The target is the transcriptional repressor NrdR: MKCPYCDHTDTRVSDSRESKDQTSIKRRRECQNCEKRFSTYEKVLKLDLEVRKSNGQIEEFNIQKIKRSLLKACEKRPITLEQIENVLDGVLKDLKKVKEDHIPTDAIGKFVLKNIKDLDEIAFLKYAIVHNNYSSMNDFMKEIDKIKDFKGITYRRKPQKKCD

The starting binder is a nanobody, with residues numbered sequentially along the chain: QVQLVESGGGLVQAGGSLRLSCAASGYTYSIWGMGWFRQAPGKEREGVAAMLFFGVRTLYADSVKGRFTISRDKGKNTVYLQMDSLKPEDTATYYCAAARKTDGGFVWAHWGQGTQVTVSS

A model of the two together, with the target as the first chain:
Amino acid sequence: MKCPYCDHTDTRVSDSRESKDQTSIKRRRECQNCEKRFSTYEKVLKLDLEVRKSNGQIEEFNIQKIKRSLLKACEKRPITLEQIENVLDGVLKDLKKVKEDHIPTDAIGKFVLKNIKDLDEIAFLKYAIVHNNYSSMNDFMKEIDKIKDFKGITYRRKPQKKCD
Amino acid sequence: QVQLVESGGGLVQAGGSLRLSCAASGYTYSIWGMGWFRQAPGKEREGVAAMLFFGVRTLYADSVKGRFTISRDKGKNTVYLQMDSLKPEDTATYYCAAARKTDGGFVWAHWGQGTQVTVSS
Repeated sequence: MKCPYCDHTDTRVSDSRESKDQTSIKRRRECQNCEKRFSTYEKVLKLDLEVRKSNGQIEEFNIQKIKRSLLKACEKRPITLEQIENVLDGVLKDLKKVKEDHIPTDAIGKFVLKNIKDLDEIAFLKYAIVHNNYSSMNDFMKEIDKIKDFKGITYRRKPQKKCD
Repeated sequence: QVQLVESGGGLVQAGGSLRLSCAASGYTYSIWGMGWFRQAPGKEREGVAAMLFFGVRTLYADSVKGRFTISRDKGKNTVYLQMDSLKPEDTATYYCAAARKTDGGFVWAHWGQGTQVTVSS
């Protein structure tokens, strides 16, 4: 990396730290010519993934959209920013396993739900409500208030034995 | 895919206790509730106890209220059925079930193989 003071190109990293959101790395650098120190940070410029929306339109994957949704679901929950970054890292790992060029939007939501399941049950529920097209927690609560007994949840088919 | 594995069944004398457990594995983040059903020979399968919507709703059959208690591990997909003051009428195959969200509500979509509970006098 070029030194901002003397333009010499031989600079060494002396320290590196990940940001709390794990989307960037802060590096402390020292110029080998003038010995002055400076800081840089590194982040992903572009992720080569595309998303297929429910209407069939294709758009570029946007990790910040997922982060905003997580922050909203985690609002007023005892969840640190570091924990949210760990969820995002897990979602990115799951997305990298997908072999398709175009990721369905509902698959992203499923990966988010997978990665927050054990973190906080209220945050999971808040995210799941939006993912399942409820307008609010109140709308969800109205639906479940109708379930008073076992008949309030249907059978798709007669129960059958399954092998383990 | 979701797999449910029951354990803890067996033979017990009337008045005794048993604790059933059910562990869910696989695509468990699709599960909105877990519960217990039972079926005696020649009878229809009936609901026993359920914990739904991450604990927001708990159901018990009238025949087991005050004797059976459903519980779960926090943050895990394992439920337990504590069965106290067992009666010969409680003799049945006990099945674990898991509920999924559908377009119009919820469905008991996943079932275990069952575990036998026999209560002798």

All structures and effects on binding described here are predicted by computation, and none has been measured.

## Step 1: Positions 29 and 56

The binder receives tryptophan in place of Tyr29, a CDR1 residue lying against the target's Lys114, and tryptophan in place of Val56, which touches the target's Met141 and Ile144 from CDR2. Computed binding goes up, and this design becomes the baseline.

The pose shifts, bringing Trp29 against the target's Pro104, Asp106, Ala107 and Phe111, while the binder's backbone at Thr28 and Ile31 hydrogen-bonds to Lys110. Trp56 spreads over the target's Phe124, Leu125, Phe140, Met141 and Ile144 and hydrogen-bonds to Glu121. Its large ring probably suits this hydrophobic patch with a polar rim, although the two edits cannot be credited separately.

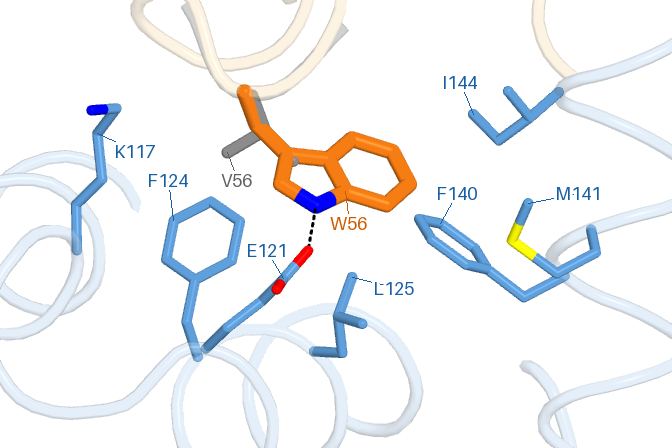
Tryptophan in place of Val56 near the target's Glu121, Phe124 and Phe140, with the old binder laid onto the new pose (old side chain gray, new orange, target blue). Each close-up shows one of several predicted models, with close polar atoms joined by dashes; some don't hold up in repeat predictions, and the text doesn't count them.

## Step 2: Position 29

Next comes histidine in place of the binder's Trp29, which covers the target's Pro104, Asp106, Ala107 and Phe111. Computed binding goes down sharply, and the edit is discarded. The binder can no longer be placed reliably, perhaps because the smaller, more polar ring covers this largely nonpolar surface poorly.

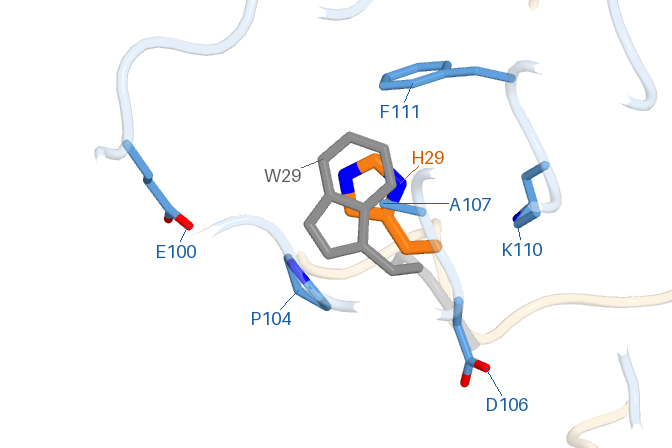
Histidine in place of Trp29, near the target's Pro104, Ala107 and Phe111.

## Step 3: Positions 31 and 104

This step puts tyrosine in place of the binder's Ile31, whose backbone bonds to the target's Lys110, and lysine in place of CDR3's Gly104, which only grazes the target's Glu143. Computed binding goes down steeply, so neither is kept. No dependable pose emerges. Added bulk could disturb either loop, but there are no contacts to show which.

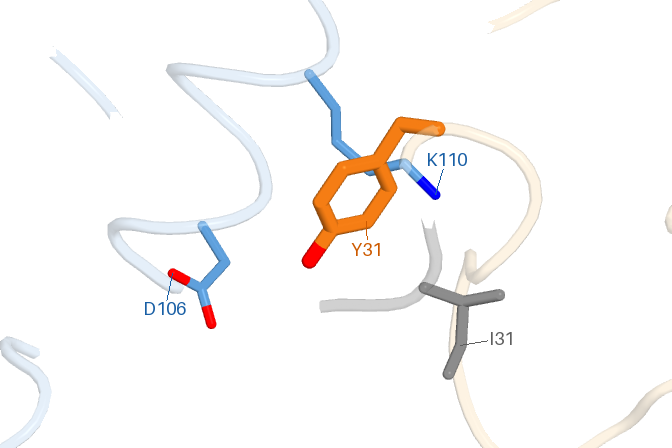
Tyrosine in place of Ile31, laid onto the earlier pose beside the target's Asp106 and Lys110.

## Step 4: Positions 99 and 108

CDR3 takes leucine in place of Ala99 and tyrosine in place of Trp108. The alanine scarcely reaches the target's Ile147, whereas the tryptophan rests on that residue and hydrogen-bonds to its backbone. Computed binding goes up, and both edits enter the baseline.

Leu99 now sits against Ile147, and Tyr108 keeps the backbone bond while meeting the target's Phe150. Better filling of this hydrophobic region plausibly outweighs the contacts that the binder's Phe53 and Phe106 lose with the target's Ile144.

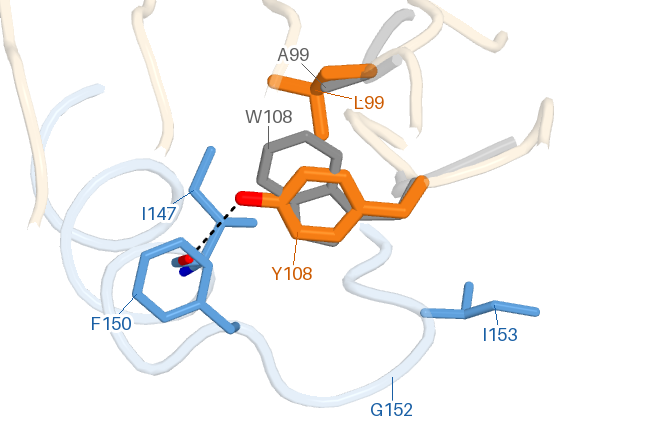
Tyrosine in place of Trp108 and leucine in place of Ala99, with the target's Ile147 and Phe150.

## Step 5: Positions 28, 104 and 106

The binder carries valine in place of Thr28, proline in place of Gly104 and leucine in place of Phe106. On the target, Thr28 bonds through its backbone to Lys110, Gly104 brushes Glu143, and Phe106 lies among Asn132, Tyr134, Phe140 and Glu143. A large drop in computed binding leaves the baseline as it is.

The pose becomes uncertain. Proline may restrict a turn that glycine allows, though either of the other edits could contribute.

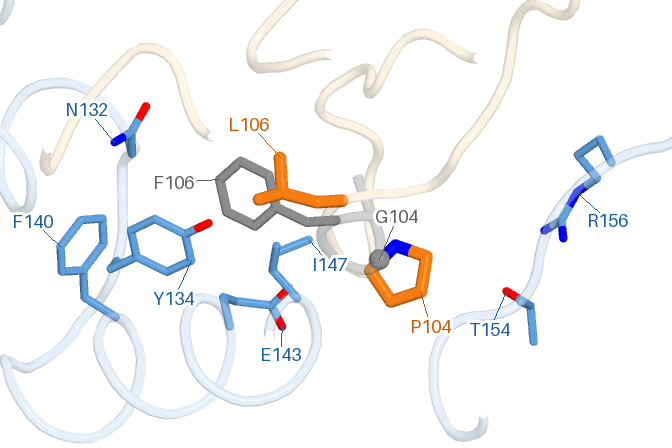
Leucine in place of Phe106 and proline in place of Gly104, near the target's Tyr134, Phe140 and Glu143.

## Step 6: Positions 104 and 106

Leucine in place of the binder's Phe106 is now paired with glutamate in place of Gly104, both sites near the target's Glu143. Computed binding holds roughly level, and the baseline is retained.

Leu106 leaves the target's Asn132, Tyr134 and Phe140 but keeps a backbone bond to Glu143 and reaches Ile147, while Glu104 just skims Tyr155. Since leucine is tolerated here, the previous loss more likely involves Val28 or Pro104.

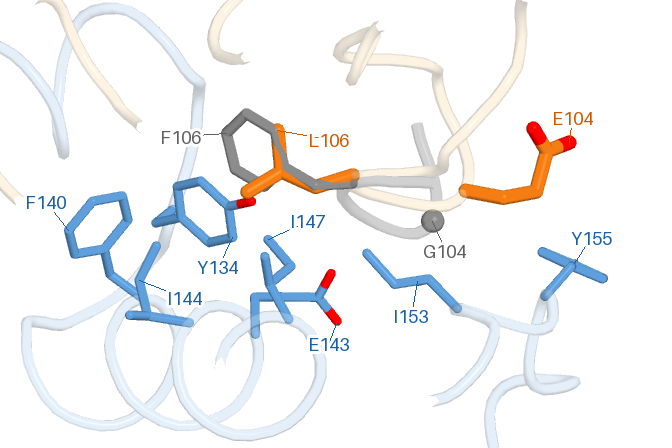
Leucine in place of Phe106 and glutamate in place of Gly104, with the target's Glu143, Ile147 and Tyr155.

## Step 7: Positions 31, 59 and 103

The binder's edits are leucine in place of Ile31, isoleucine in place of Leu59 and asparagine in place of Asp103. Ile31 makes the backbone bond to the target's Lys110, Leu59 in CDR2 touches its Lys148 and Phe150, and Asp103 has no lasting partner. Computed binding goes down a long way, and all are dropped.

Ile59 adds contact with the target's Ile147, and Asn103 stays free. Leu31, however, loses the Lys110 bond, and the binder's Tyr27 and Trp29 lose Pro104 and Phe111 respectively, suggesting that CDR1 has loosened.

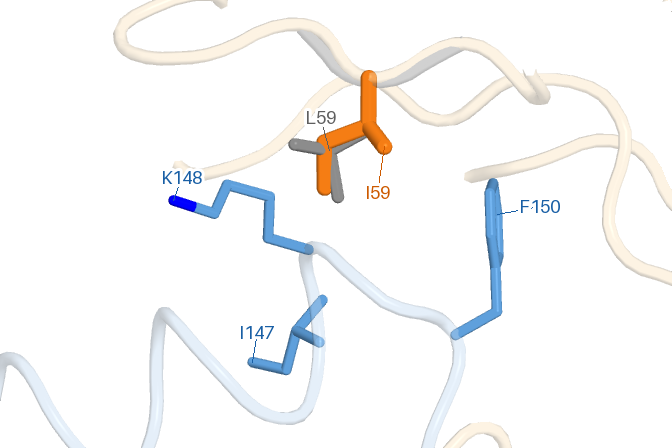
Isoleucine in place of Leu59, beside the target's Ile147, Lys148 and Phe150.

## Step 8: Positions 53 and 57

CDR2 receives leucine in place of Phe53, which meets the target's Phe124 and Phe140, and histidine in place of Arg57, which forms a salt bridge with its Glu121. Computed binding goes down heavily; the baseline stands.

Leu53 keeps both aromatic partners, and His57 exchanges the salt bridge for contact with the target's Ile144. The binder's Trp32, Trp56 and Phe106 also lose contacts, so the cost may be spread across the interface.

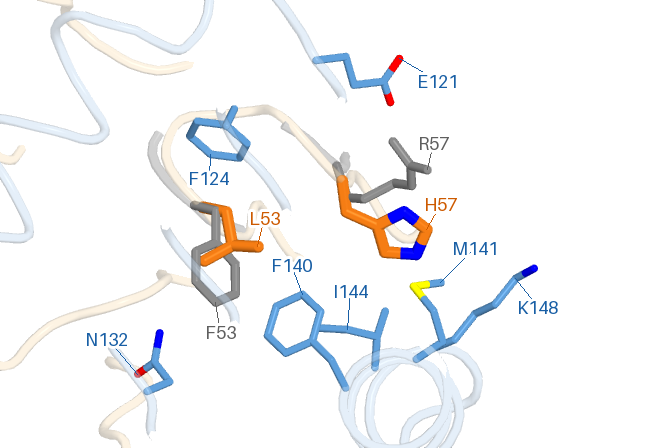
Leucine in place of Phe53 and histidine in place of Arg57, with the target's Glu121, Phe124, Phe140 and Ile144.

## Step 9: Positions 106 and 107

Here the binder has arginine in place of Phe106, the neighbour of the target's Tyr134 and Phe140, and threonine in place of Val107, which has no stable contact. Computed binding goes down, and the pair is set aside.

In a shifted pose, Arg106 hydrogen-bonds to the target's Thr154, and Thr107 to Glu143 and the Thr154 backbone. These polar gains apparently fail to offset the lost hydrophobic packing at position 106 and the departure of the binder's Trp32 from the target's Lys110, Leu113 and His131.

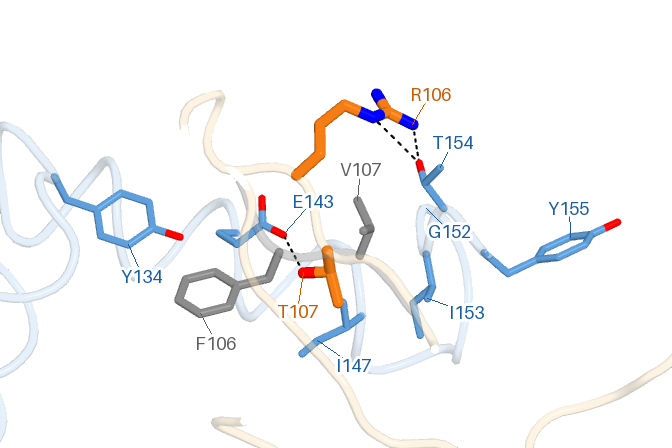
Arginine in place of Phe106 and threonine in place of Val107, near the target's Glu143, Ile153 and Thr154.

## Step 10: Position 29

Tyrosine in place of the binder's Trp29 restores the starting residue, now at a site facing the target's Pro104, Asp106, Ala107 and Phe111. Computed binding goes up, giving a new baseline.

Tyr29 keeps these partners except Phe111, and the binder's Lys101 gains a hydrogen bond to the target's Asn132 backbone. Tyrosine may offer enough ring surface while fitting more easily than tryptophan. The result also hints that Trp56 drove the gain in step 1.

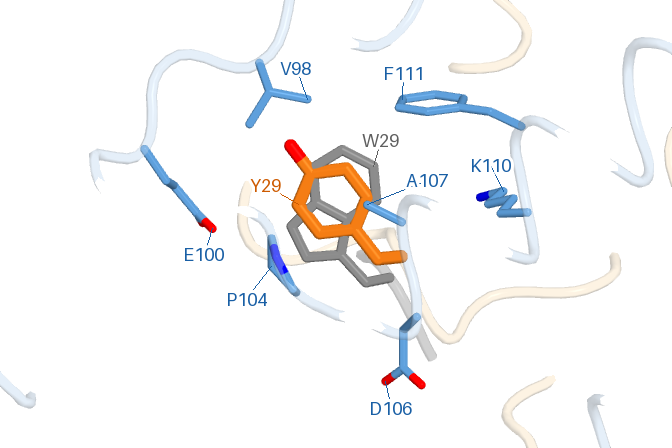
Tyrosine in place of Trp29, with the target's Pro104, Asp106 and Ala107.

## Step 11: Positions 54 and 56

CDR2 takes tyrosine in place of Phe54, which lies along the target's Lys110, Leu113, Lys114 and Lys117, and leucine in place of Trp56, which spans the patch around its Phe124 and Phe140. Computed binding goes down markedly, and neither edit survives.

The binder moves, leaving Tyr54 on the target's Phe124 and Leu56 on Ile144 alone, and CDR1 loses contacts with Pro104 and Lys110. Leucine is probably too small for the patch, though the added hydroxyl at position 54 may also matter.

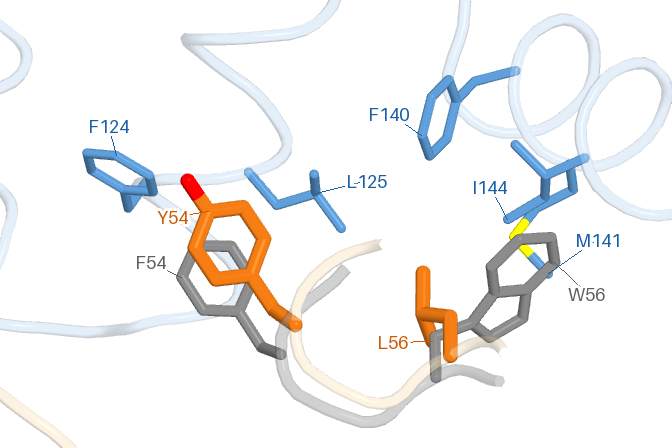
Leucine in place of Trp56 and tyrosine in place of Phe54 near the target's Phe124 and Ile144, with the old binder laid onto the new pose.

## Step 12: Positions 54 and 100

The binder receives glutamine in place of Phe54, from its seat on the target's Leu113 and nearby lysines, and tryptophan in place of CDR3's Arg100, which has no steady partner. The baseline is kept, as computed binding goes down severely.

No reliable arrangement is found. Glutamine may be a poor match for leucine and the nonpolar stems of lysines, but the bulk of Trp100 is another possible cause.

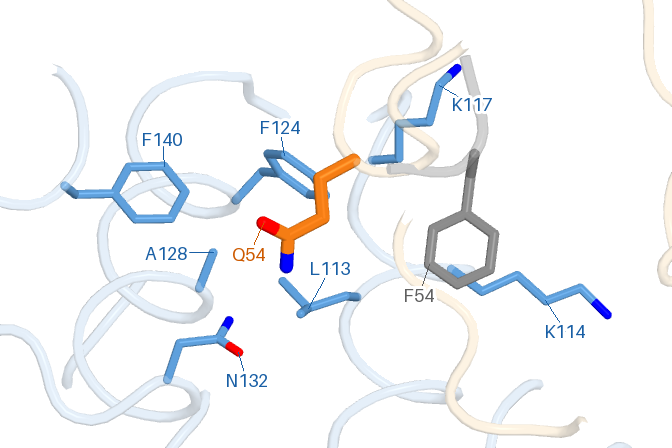
Glutamine in place of Phe54, laid onto the earlier pose by the target's Leu113, Lys114 and Lys117.

## Step 13: Position 28

The sole edit is asparagine in place of the binder's Thr28, whose backbone bonds to the target's Lys110. Computed binding goes down sharply, and threonine stays. The pose is unresolved, and a backbone contact does not explain why the side chain matters; threonine may help to shape CDR1.

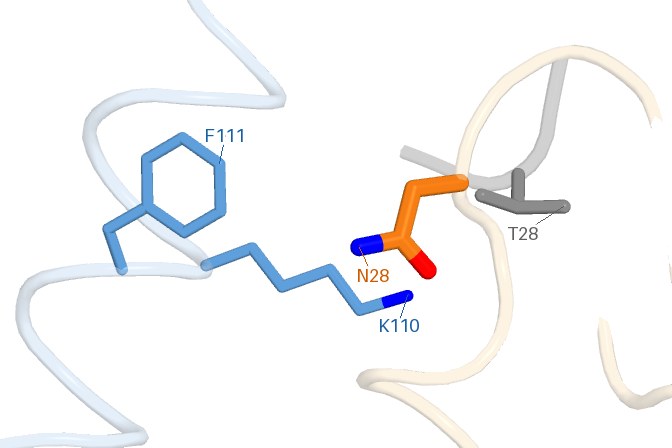
Asparagine in place of Thr28, laid onto the earlier pose near the target's Lys110 and Phe111.

## Step 14: Positions 27 and 29

CDR1 takes glycine in place of Tyr27 and glutamine in place of Tyr29. Both tyrosines touch the target's Pro104, and Tyr29 also meets Asp106 and Ala107. Computed binding goes down greatly, so both tyrosines remain.

The binder has no well-defined placement. Aromatic rings stack well against proline, and removing both probably deprives the loop of its anchor.

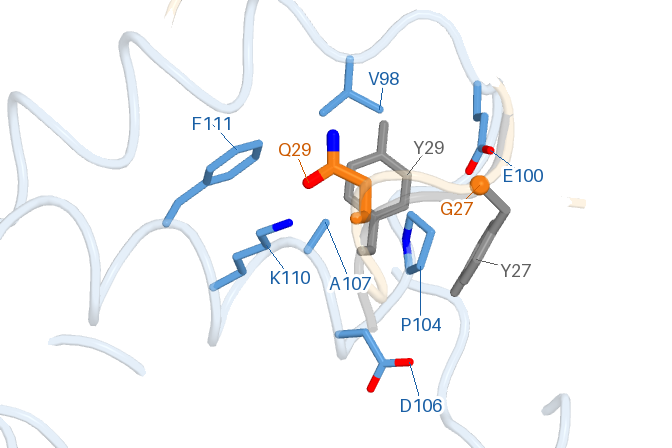
Glutamine in place of Tyr29 and glycine in place of Tyr27, laid onto the earlier pose around the target's Pro104 and Ala107.

## Step 15: Positions 57, 59 and 107

The binder has valine in place of Arg57, valine in place of Leu59 and isoleucine in place of Val107. Arg57 pairs with the target's Glu121 but lies near the like charge of Lys148; Leu59 touches Ile147 and Lys148; Val107 grazes Gly152 and Thr154. Computed binding goes up, and all three join the baseline.

Both valines rest against the target's Lys148, with Val59 also on Phe150. Ile107 settles onto Gly152 and Thr154, and the binder's Tyr108 gains backbone-to-backbone bonds with both. Relief of repulsion and closer backbone pairing may each contribute, and the salt bridge appears dispensable.

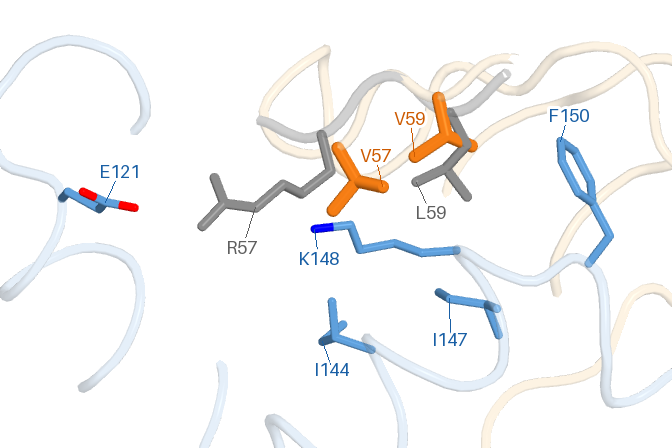
Valine in place of both Leu59 and Arg57, with the target's Glu121, Lys148 and Phe150.

## Step 16: Positions 59, 106 and 108

The binder's edits are threonine in place of Val59, leucine in place of Phe106 and methionine in place of Tyr108. On the target, Val59 touches Lys148 and Phe150, Phe106 meets Asn132, Tyr134 and Phe140, and Tyr108 lies on Ile147 and Phe150 while bonding to Ile147, Gly152 and Thr154. Computed binding goes down steeply, and the baseline is unchanged.

Thr59 keeps its partners and adds a bond to the Lys148 backbone, but Leu106 and Met108 make only glancing contacts. Because Leu106 is tolerated in step 6, loss of the Tyr108 network is the likeliest cause, though it is not isolated.

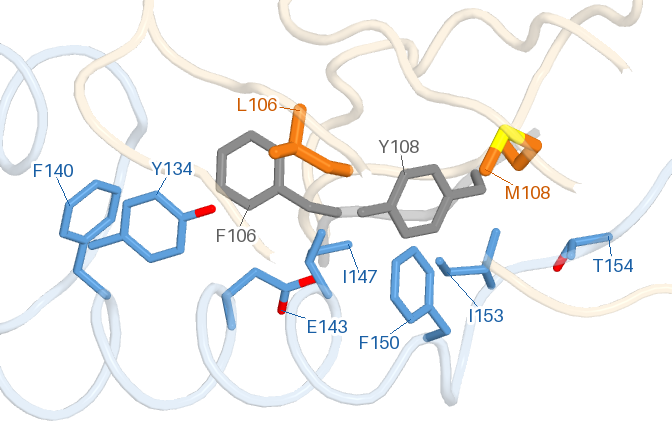
Methionine in place of Tyr108 and leucine in place of Phe106, near the target's Ile147, Phe150 and Thr154.

## What the predictions favor

The best design overall is the baseline from step 15: QVQLVESGGGLVQAGGSLRLSCAASGYTYSIWGMGWFRQAPGKEREGVAAMLFFGWVTVYADSVKGRFTISRDKGKNTVYLQMDSLKPEDTATYYCAALRKTDGGFIYAHWGQGTQVTVSS

It differs from the start at Trp56, Val57, Val59, Leu99, Ile107 and Tyr108. Its computed binding is far higher, and its interface is predicted with confidence.

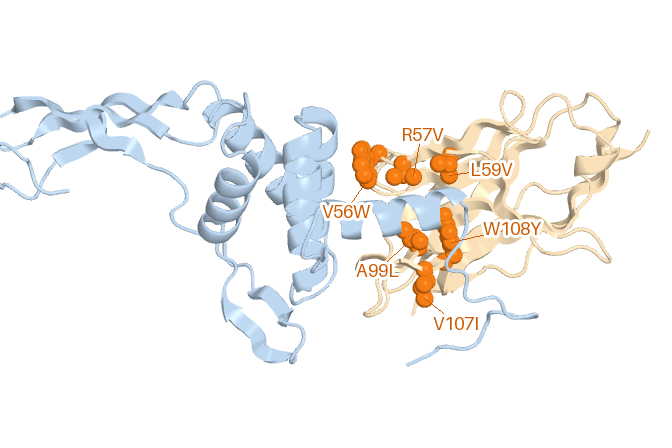
The final complex, with the target pale blue, the binder pale orange and side chains that differ from the start as orange spheres.

The predictions favor aromatic side chains at several binder positions: tyrosines at 27 and 29 over the target's Pro104, Phe54 along Leu113 and its flanking lysines, and Trp56 across the patch formed by Phe124, Leu125, Phe140, Met141 and Ile144. The binder's Thr28 and Ile31 are best retained, with their backbone bonds to the target's Lys110.

Around the target's Ile147 to Thr154, the favored binder has small, uncharged side chains at 57 and 59, aliphatic ones at 99 and 107, and Tyr108 combining ring packing with backbone pairing. Position 106 appears to want a hydrophobic residue, with phenylalanine retained and leucine tolerated in one setting.

The predictions argue against smaller or more polar replacements at binder positions 27, 29, 54, 56 and 108, against disturbing CDR1 beside the target's Lys110, and possibly against positive charge near its Lys148. Most of this evidence comes from combined edits, so it supports these patterns more firmly than any single substitution.